Interviewer: The target is an N-acetyltransferase domain-containing protein: MRRDLAKDAPEAPWPQDIELCTYSVDLAPDVHHLMQLGYREGGGRVPALDAWQQQFETDPEYDPTLCFVARDAEGVVGVAQCWTSAYIKNLVVHPRMQGRGLGRAMLLNAFKVFQQRREGFVDLKVLEDNRRAQRLYESAGMYVVRRERVPD

The starting nanobody, numbered sequentially along its chain, is: QVQLQESGGGLVQAGGSLRLSCAVSGSISGIDVMDWYRQAPGKQRELVASLIGGGRTKYADSVKGRFTITRDNAKNTVYLQMNSLKPEDTAVYYCHAIAIVIVRRPTVYDYWGQGTQVTVSS

Predicted starting complex, target first:
């Protein structure tokens, strides 16, 4: 799916109790935990912390300023891992925050950041049977540009 | 706070080369985009080259293959190498930077240098 960045995106409607920051290595345990919660629900698997952190921080497109972390008073509740190619690798919202608009706010933030970085588009991949994620992405102005068969 | 100061402009014969420098006060690693703009007399300021955070570059069609934007993080300096200069390249050249700062909420800052004159004689 793709968001065209030629037009301005709406401002991100952050909940009042949510603070945004960028990734740093001291957040790795909390971000990893949120990734585990998100992928457990999606049927994926996340490596153990040390392996995950090595993969996360050494990716050629890694940029911690493009990794957005949403927090409330209880901890990390949202992560948008973005790559330098204007690609959203992972978007995860804590189960206790789902349905409160945090996912859409994090998307709109990412779109604005990449627009300011002179990108023309922001892309992501989503499974066709993940209708909940597709509705979220469509609500943020994304559309399908290509379909690919996922290897077993 | 980021401050930008250009240098390296001047008079050059057509077909010649110049290297513009943009000295950056503060950390260059905190900057998301570095640009060179130019403004010829009676024309609007136009984007010439961009260096985007991860090292990706973009150029105006009129300068592709002749101009190269680079950075030296140790010197906090961004360069514009201008080769095969044409009289049409005569303009004031501006260094520009964008910094996106996220403290609770994102804020976008942009910074401009004062400009340096480049004159290409026929």
């Amino acid at each position: 799916m793709r968001r065209d960045l030629a037009k301005d995106a709406p401002e991100a409607p952050w909940p009042q109790d949510i603070e945004l920051c960028t990734y740093s290595v001291d957040l790795a345990p909390d971000v990893h935990h949120l990734m585990q919660l998100g992928y457990r629900e999606g049927g994926g698997r996340v490596p153990a912390l040390d392996a995950w952190q090595q993969q996360f921080e050494t990716d050629p497109e890694y940029d911690p300023t493009l990794c957005f972390v949403a927090r409330d008073a209880e901890g990390v509740v949202g992560v948008a891992q973005c790559w330098t190619s204007a690609y959203i690798k992972n978007l995860v919202v804590h189960p206790r925050m789902q349905g409160r608009g945090l996912g859409r706010a994090m998307l709109l933030n990412a779109f604005k950041v990449f627009q300011q970085r002179r990108e023309g588009f922001v892309d992501l991949k989503v499974l066709e049977d993940n209708r909940r994620a597709q509705r979220l992405y469509e609500s943020a102005g994304m559309y399908v540009v290509r379909r690919e068969r996922v290897p077993d | 706070q980021v401050q930008l100061q250009e240098s390296g402009g001047g008079l050059v014969q057509a077909g010649g080369s110049l290297r513009l420098s943009c000295a950056v006060s503060g950390s260059i690693s905190g900057i998301d985009v570095m640009d060179w703009y130019r403004q010829a007399p009676g024309k609007q300021r136009e984007l010439v080259a961009s260096l985007i955070g991860g090292g990706r570059t973009k150029y105006a069609d009129s300068v592709k293959g002749r101009f190269t934007i680079t950075r030296d993080n140790a010197k906090n300096t961004v360069y514009l190498q201008m080769n095969s200069l044409k009289p049409e390249d005569t303009a004031v050249y501006y260094c520009h930077a964008i910094a996106i700062v996220i403290v609770r909420r994102p804020t976008v800052y942009d910074y401009w240098g004062q400009g340096t004159q480049v004159t290409v004689s026929s």

All structures and binding effects here are computed predictions rather than laboratory measurements.

How would you describe the impact of Arg56Tyr on binding?

Designer: Negative, most likely. In the binder's CDR2, Arg56 forms a salt bridge with Glu119 in a target loop. Tyrosine has no positive charge to offer, which may be why the variant cannot be placed reliably on the target.

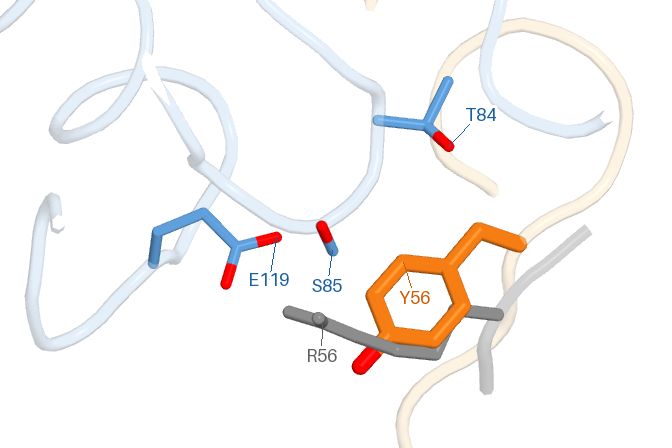
Arg56Tyr, with the old side chain gray, the new one orange, and target Thr84, Ser85 and Glu119 blue. Throughout, dashed lines are the polar contacts of just the one model drawn; only those that persist from model to model count as bonds in the text.

Interviewer: Does Val33Arg bring about stronger binding than that of the parent sequence?

Designer: No, predicted binding weakens. Val33 in CDR1 rests against target Arg117. The variant's position is uncertain, but a long, positive side chain would plausibly be crowded or repelled there.

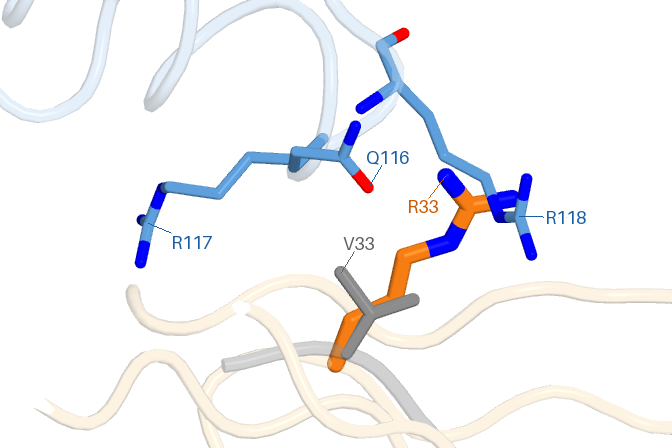
Val33Arg overlaid on the parent's pose, with target Gln116, Arg117 and Arg118.

Interviewer: Is the Arg105Leu variant predicted to be the better binder?

Designer: No, predicted worse. Arg105 in CDR3 lies against target Trp14 and hydrogen-bonds to the backbone of target Ile18. Leucine offers nonpolar surface but no side-chain hydrogen bond, and no dependable complex emerges.

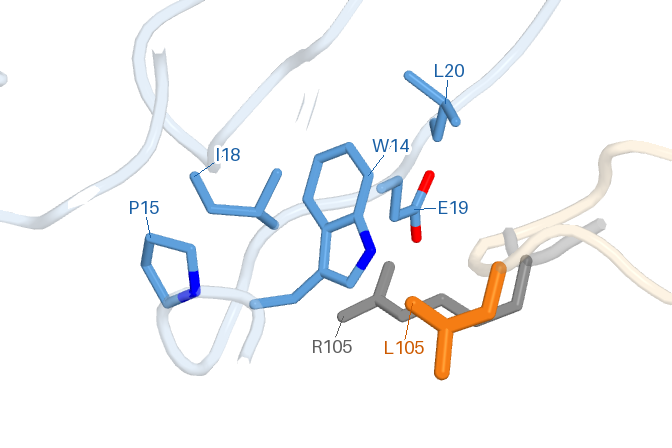
Arg105Leu, with target Trp14, Pro15 and Ile18.

Interviewer: What impact does Arg105Lys have?

Designer: Probably negative, with the binding geometry unresolved. Lysine keeps the positive charge, so charge alone seems insufficient. Arginine's flat guanidinium group may be better at combining ring contact with hydrogen bonding.

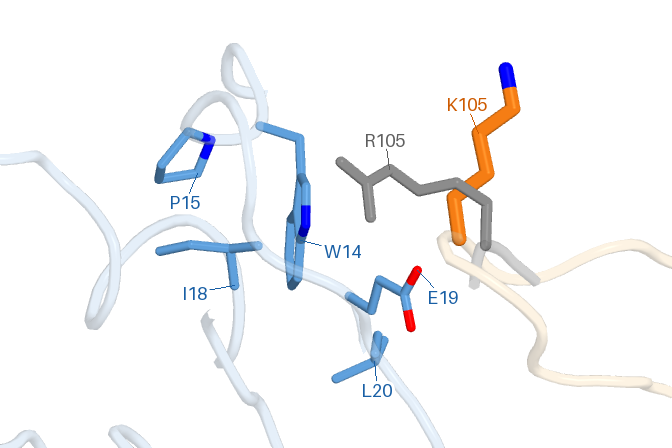
Arg105Lys, with target Trp14, Pro15 and Ile18.

Interviewer: Does Arg105Thr strengthen binding?

Designer: No, modelled binding weakens, and the new contacts are uncertain. Threonine can hydrogen-bond, but is probably too short to reach target Trp14 and Ile18 as arginine does.

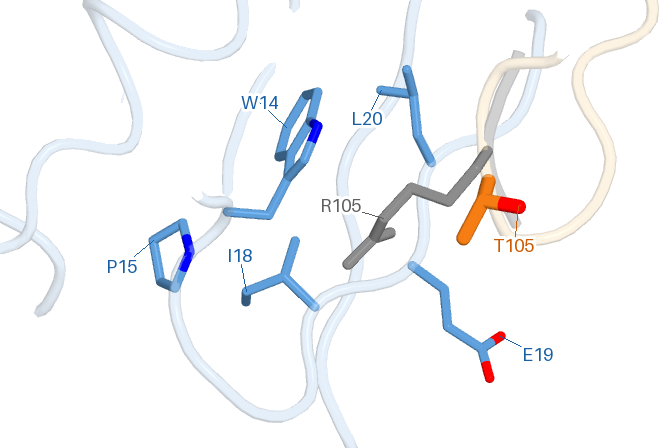
Arg105Thr, with target Trp14, Pro15 and Ile18.

Interviewer: Is Val33Leu+Arg56Asp predicted to bind better?

Designer: No, predicted worse, without a trustworthy placement. Leucine adds bulk beside target Arg117, while aspartate puts a negative charge where target Glu119 had a positive partner. Repulsion is plausible, but this round cannot separate the two replacements.

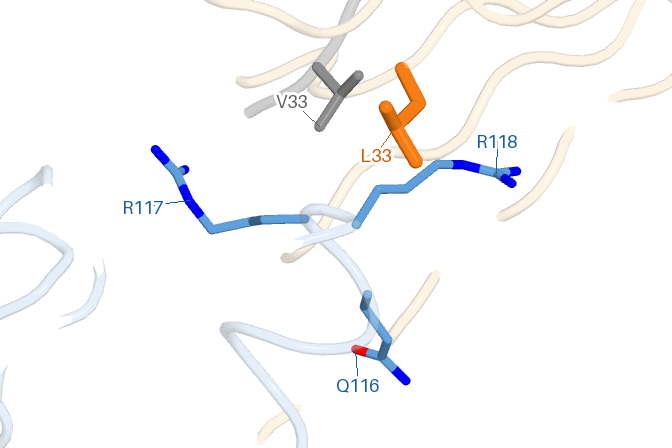
Val33Leu, with target Gln116, Arg117 and Arg118.

Interviewer: How would you describe the impact of Arg56Lys?

Designer: Positive, most likely, and this variant becomes the parent sequence. Lysine keeps the salt bridge to target Glu119, consistent with a need for positive charge here. The contacts do not explain its advantage over arginine.

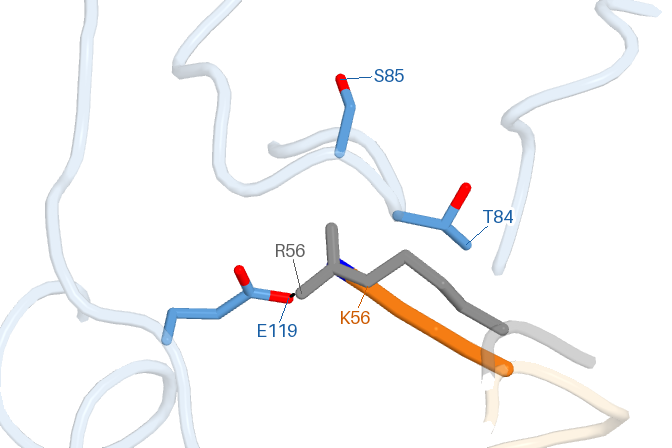
Arg56Lys, with target Thr84, Ser85 and Glu119.

Interviewer: Does Lys58Arg bring stronger binding than that of this new parent?

Designer: No, predicted binding weakens sharply. Lys58 in CDR2 hydrogen-bonds to the backbone of target Arg118. Arginine could in principle do likewise, yet the variant finds no convincing fit, and the cause is unclear.

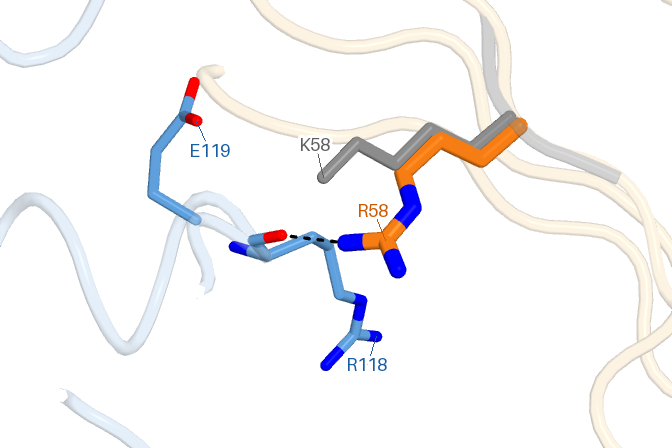
Lys58Arg, with target Arg118 and Glu119.

Interviewer: Is Ser50Ile predicted to be the better binder?

Designer: No, predicted far worse. Ser50 in CDR2 only grazes target Arg118, which forms a salt bridge with binder Asp35. Bulky, nonpolar isoleucine might disturb that pairing, though there is no reliable structure to show it.

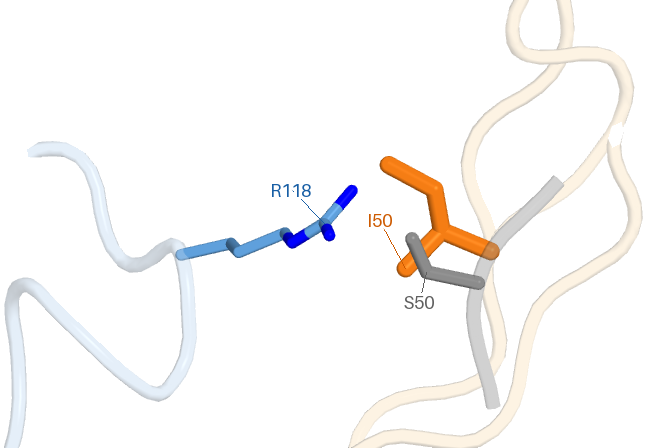
Ser50Ile, with target Arg118.

Interviewer: How does Arg105Tyr affect binding?

Designer: Very negatively, most likely. In this parent, Arg105 lies against target Trp14 and hydrogen-bonds to the backbones of target Pro15 and Ile18. Tyrosine's contacts are uncertain, but an aromatic ring with a hydroxyl apparently cannot reproduce that arrangement.

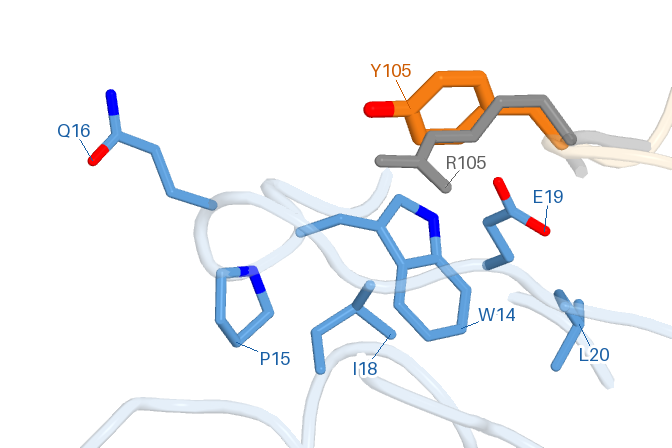
Arg105Tyr, with target Trp14, Pro15 and Ile18.

Interviewer: Does Lys56Asn+Val103Ile bring about stronger binding?

Designer: No, computed binding is much weaker, and the complex is poorly defined. Neutral asparagine cannot keep the salt bridge to target Glu119, whereas Val103 in CDR3 only brushes target Leu20. I suspect the lost charge, but either replacement could contribute.

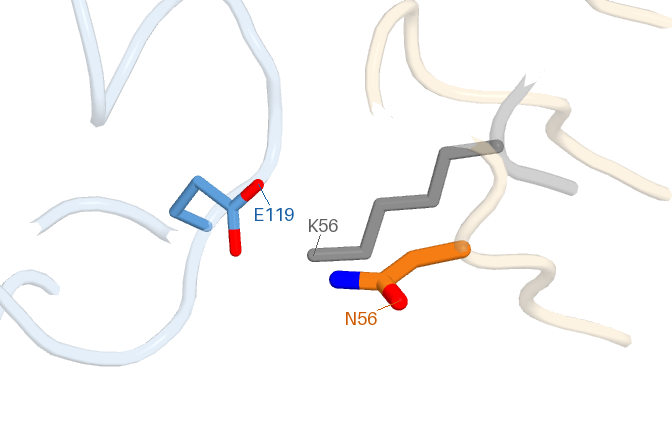
Lys56Asn, with target Glu119.

Interviewer: Is the Ile98His variant expected to bind better?

Designer: No, predicted far worse. Ile98 in CDR3 makes only glancing contact with target Gln116 and Arg118, which hardly explains so large a loss. A polar ring might upset local packing, but the variant's placement is too uncertain to tell.

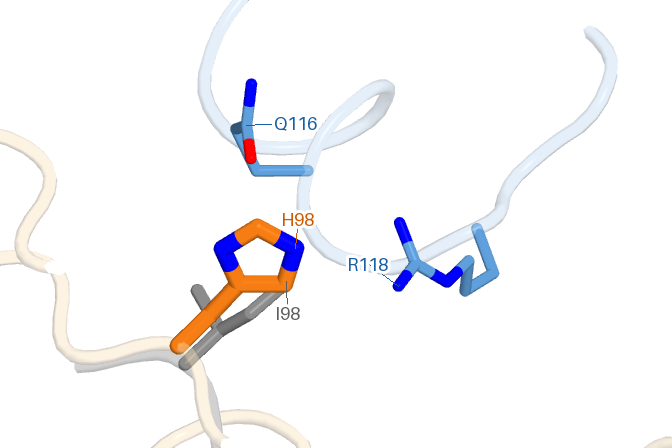
Ile98His, with target Gln116 and Arg118.

Interviewer: What is the impact of Arg105Pro?

Designer: Strongly negative, most likely, with no credible bound arrangement. Proline cannot donate arginine's hydrogen bonds to target Pro15 and Ile18, and its ring may also distort CDR3.

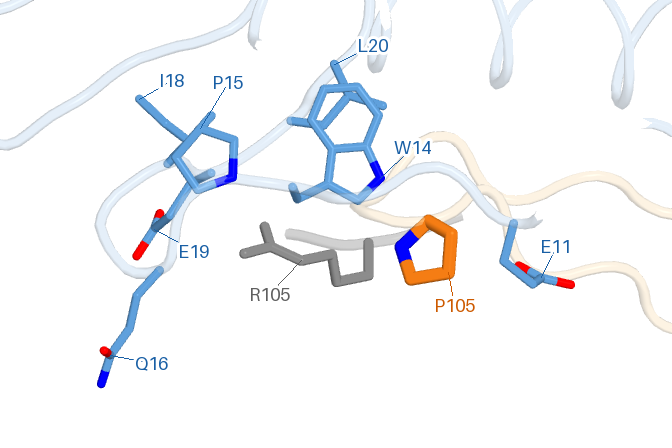
Arg105Pro overlaid on the parent's pose, with target Trp14, Pro15 and Ile18.

Interviewer: Does Gly53Arg+Ile98Val bind more strongly than the parent sequence?

Designer: Yes, stronger binding is predicted, and both replacements carry forward. Gly53 in CDR2 scarcely meets target Arg117, whereas Arg53 makes a backbone hydrogen bond to it, despite bringing like charges close. Val98 keeps isoleucine's light contact with target Gln116 and Arg118. Elsewhere, binder Lys58 settles against target Arg118, while binder Arg104 loses its salt bridge to target Glu19. The new hydrogen bond may help, but neither replacement can be credited alone.

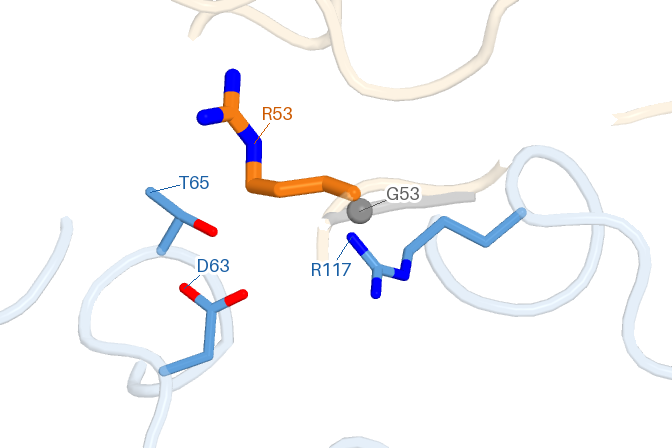
Gly53Arg, with target Asp63, Thr65 and Arg117.

Interviewer: Is Lys58Arg predicted to be better in this parent?

Designer: No, predicted comparable, so lysine stays. Arginine keeps the hydrogen bond to the backbone of target Arg118 and trades packing on that residue for a salt bridge with target Glu119. Binder Arg104 also regains its bridge to target Glu19. Given the earlier sharp loss, this replacement's effect seems to depend on the surrounding sequence.

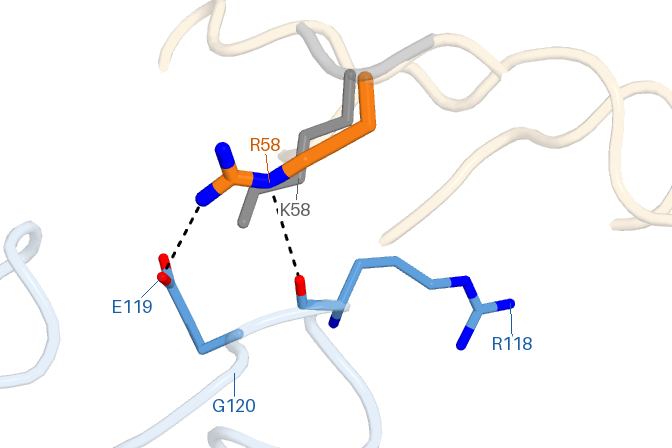
Lys58Arg, with target Arg118, Glu119 and Gly120.

Interviewer: How would you describe the impact of Ile52Ser+Val103Asp?

Designer: Strongly negative, most likely. Ile52 in CDR2 presses against target Arg117, which serine hardly reaches, and binder Arg53 loses its backbone hydrogen bond there. Asp103, like valine, only skims target Leu20. Binder Arg104 recovers its bridge to target Glu19 without rescuing the design. Lost packing is a plausible cause, though placing a charge beside leucine could also cost.

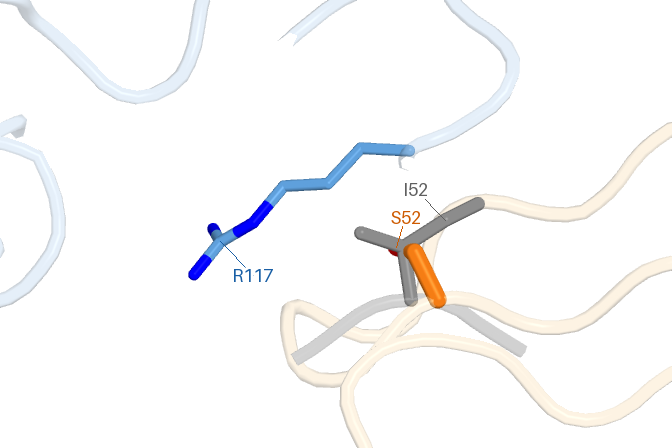
Ile52Ser, with target Arg117.

Interviewer: Does Pro106Thr bring about stronger binding?

Designer: Yes, modelled binding strengthens, and the replacement is kept. Pro106 in CDR3 rests on Leu20 in a target strand, whereas threonine hydrogen-bonds to Asn109 in a target helix. That polar contact, perhaps helped by a less constrained backbone, seems to outweigh the lost packing.

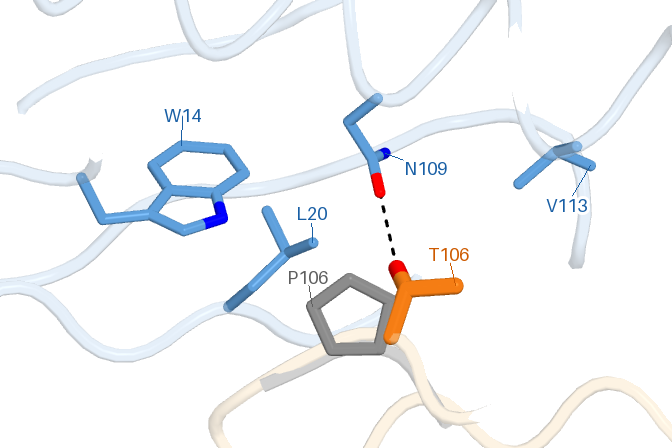
Pro106Thr, with target Trp14, Leu20, Asn109 and Val113.

Interviewer: Which design comes out best overall?

Designer: The one carrying Gly53Arg+Arg56Lys+Ile98Val+Pro106Thr, which has a confidently modelled interface and is predicted to bind far better than the start: QVQLQESGGGLVQAGGSLRLSCAVSGSISGIDVMDWYRQAPGKQRELVASLIRGGKTKYADSVKGRFTITRDNAKNTVYLQMNSLKPEDTAVYYCHAVAIVIVRRTTVYDYWGQGTQVTVSS

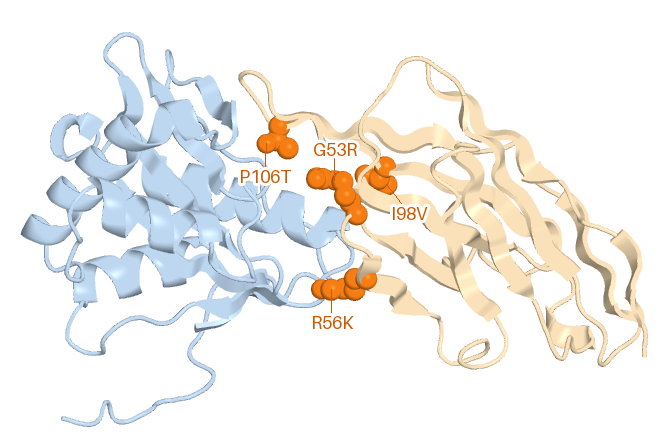
The final complex, with the target pale blue, the binder pale orange, and side chains that differ from the start as orange spheres.

Interviewer: What does this target want from a binder?

Designer: The predictions favor complementary charges and close packing around target Arg117, Arg118 and Glu119. Binder Asp35 pairs with Arg118, while Lys56 and Lys58 pair with Glu119, and Val33 and Ile52 supply nonpolar contact with the arginines. Binder Arg53, which hydrogen-bonds to target Thr65 in the final design, is favored together with Val98.

In CDR3, they favor arginine at 105 for target Trp14 and the Ile18 backbone, and threonine at 106 for target Asn109. Other contacts are modelled but untested by replacement: binder Ile100 and Val108 lie on the target helix around Gln116, Ile102 covers target Leu20, Cys21, Thr22 and Phe68, and Arg104 pairs with target Glu19 and the Leu20 backbone.

The predictions argue against replacing binder Arg105, removing the positive charge at 56, or introducing arginine at 33, isoleucine at 50 or histidine at 98. They also disfavor serine at 52 combined with aspartate at 103.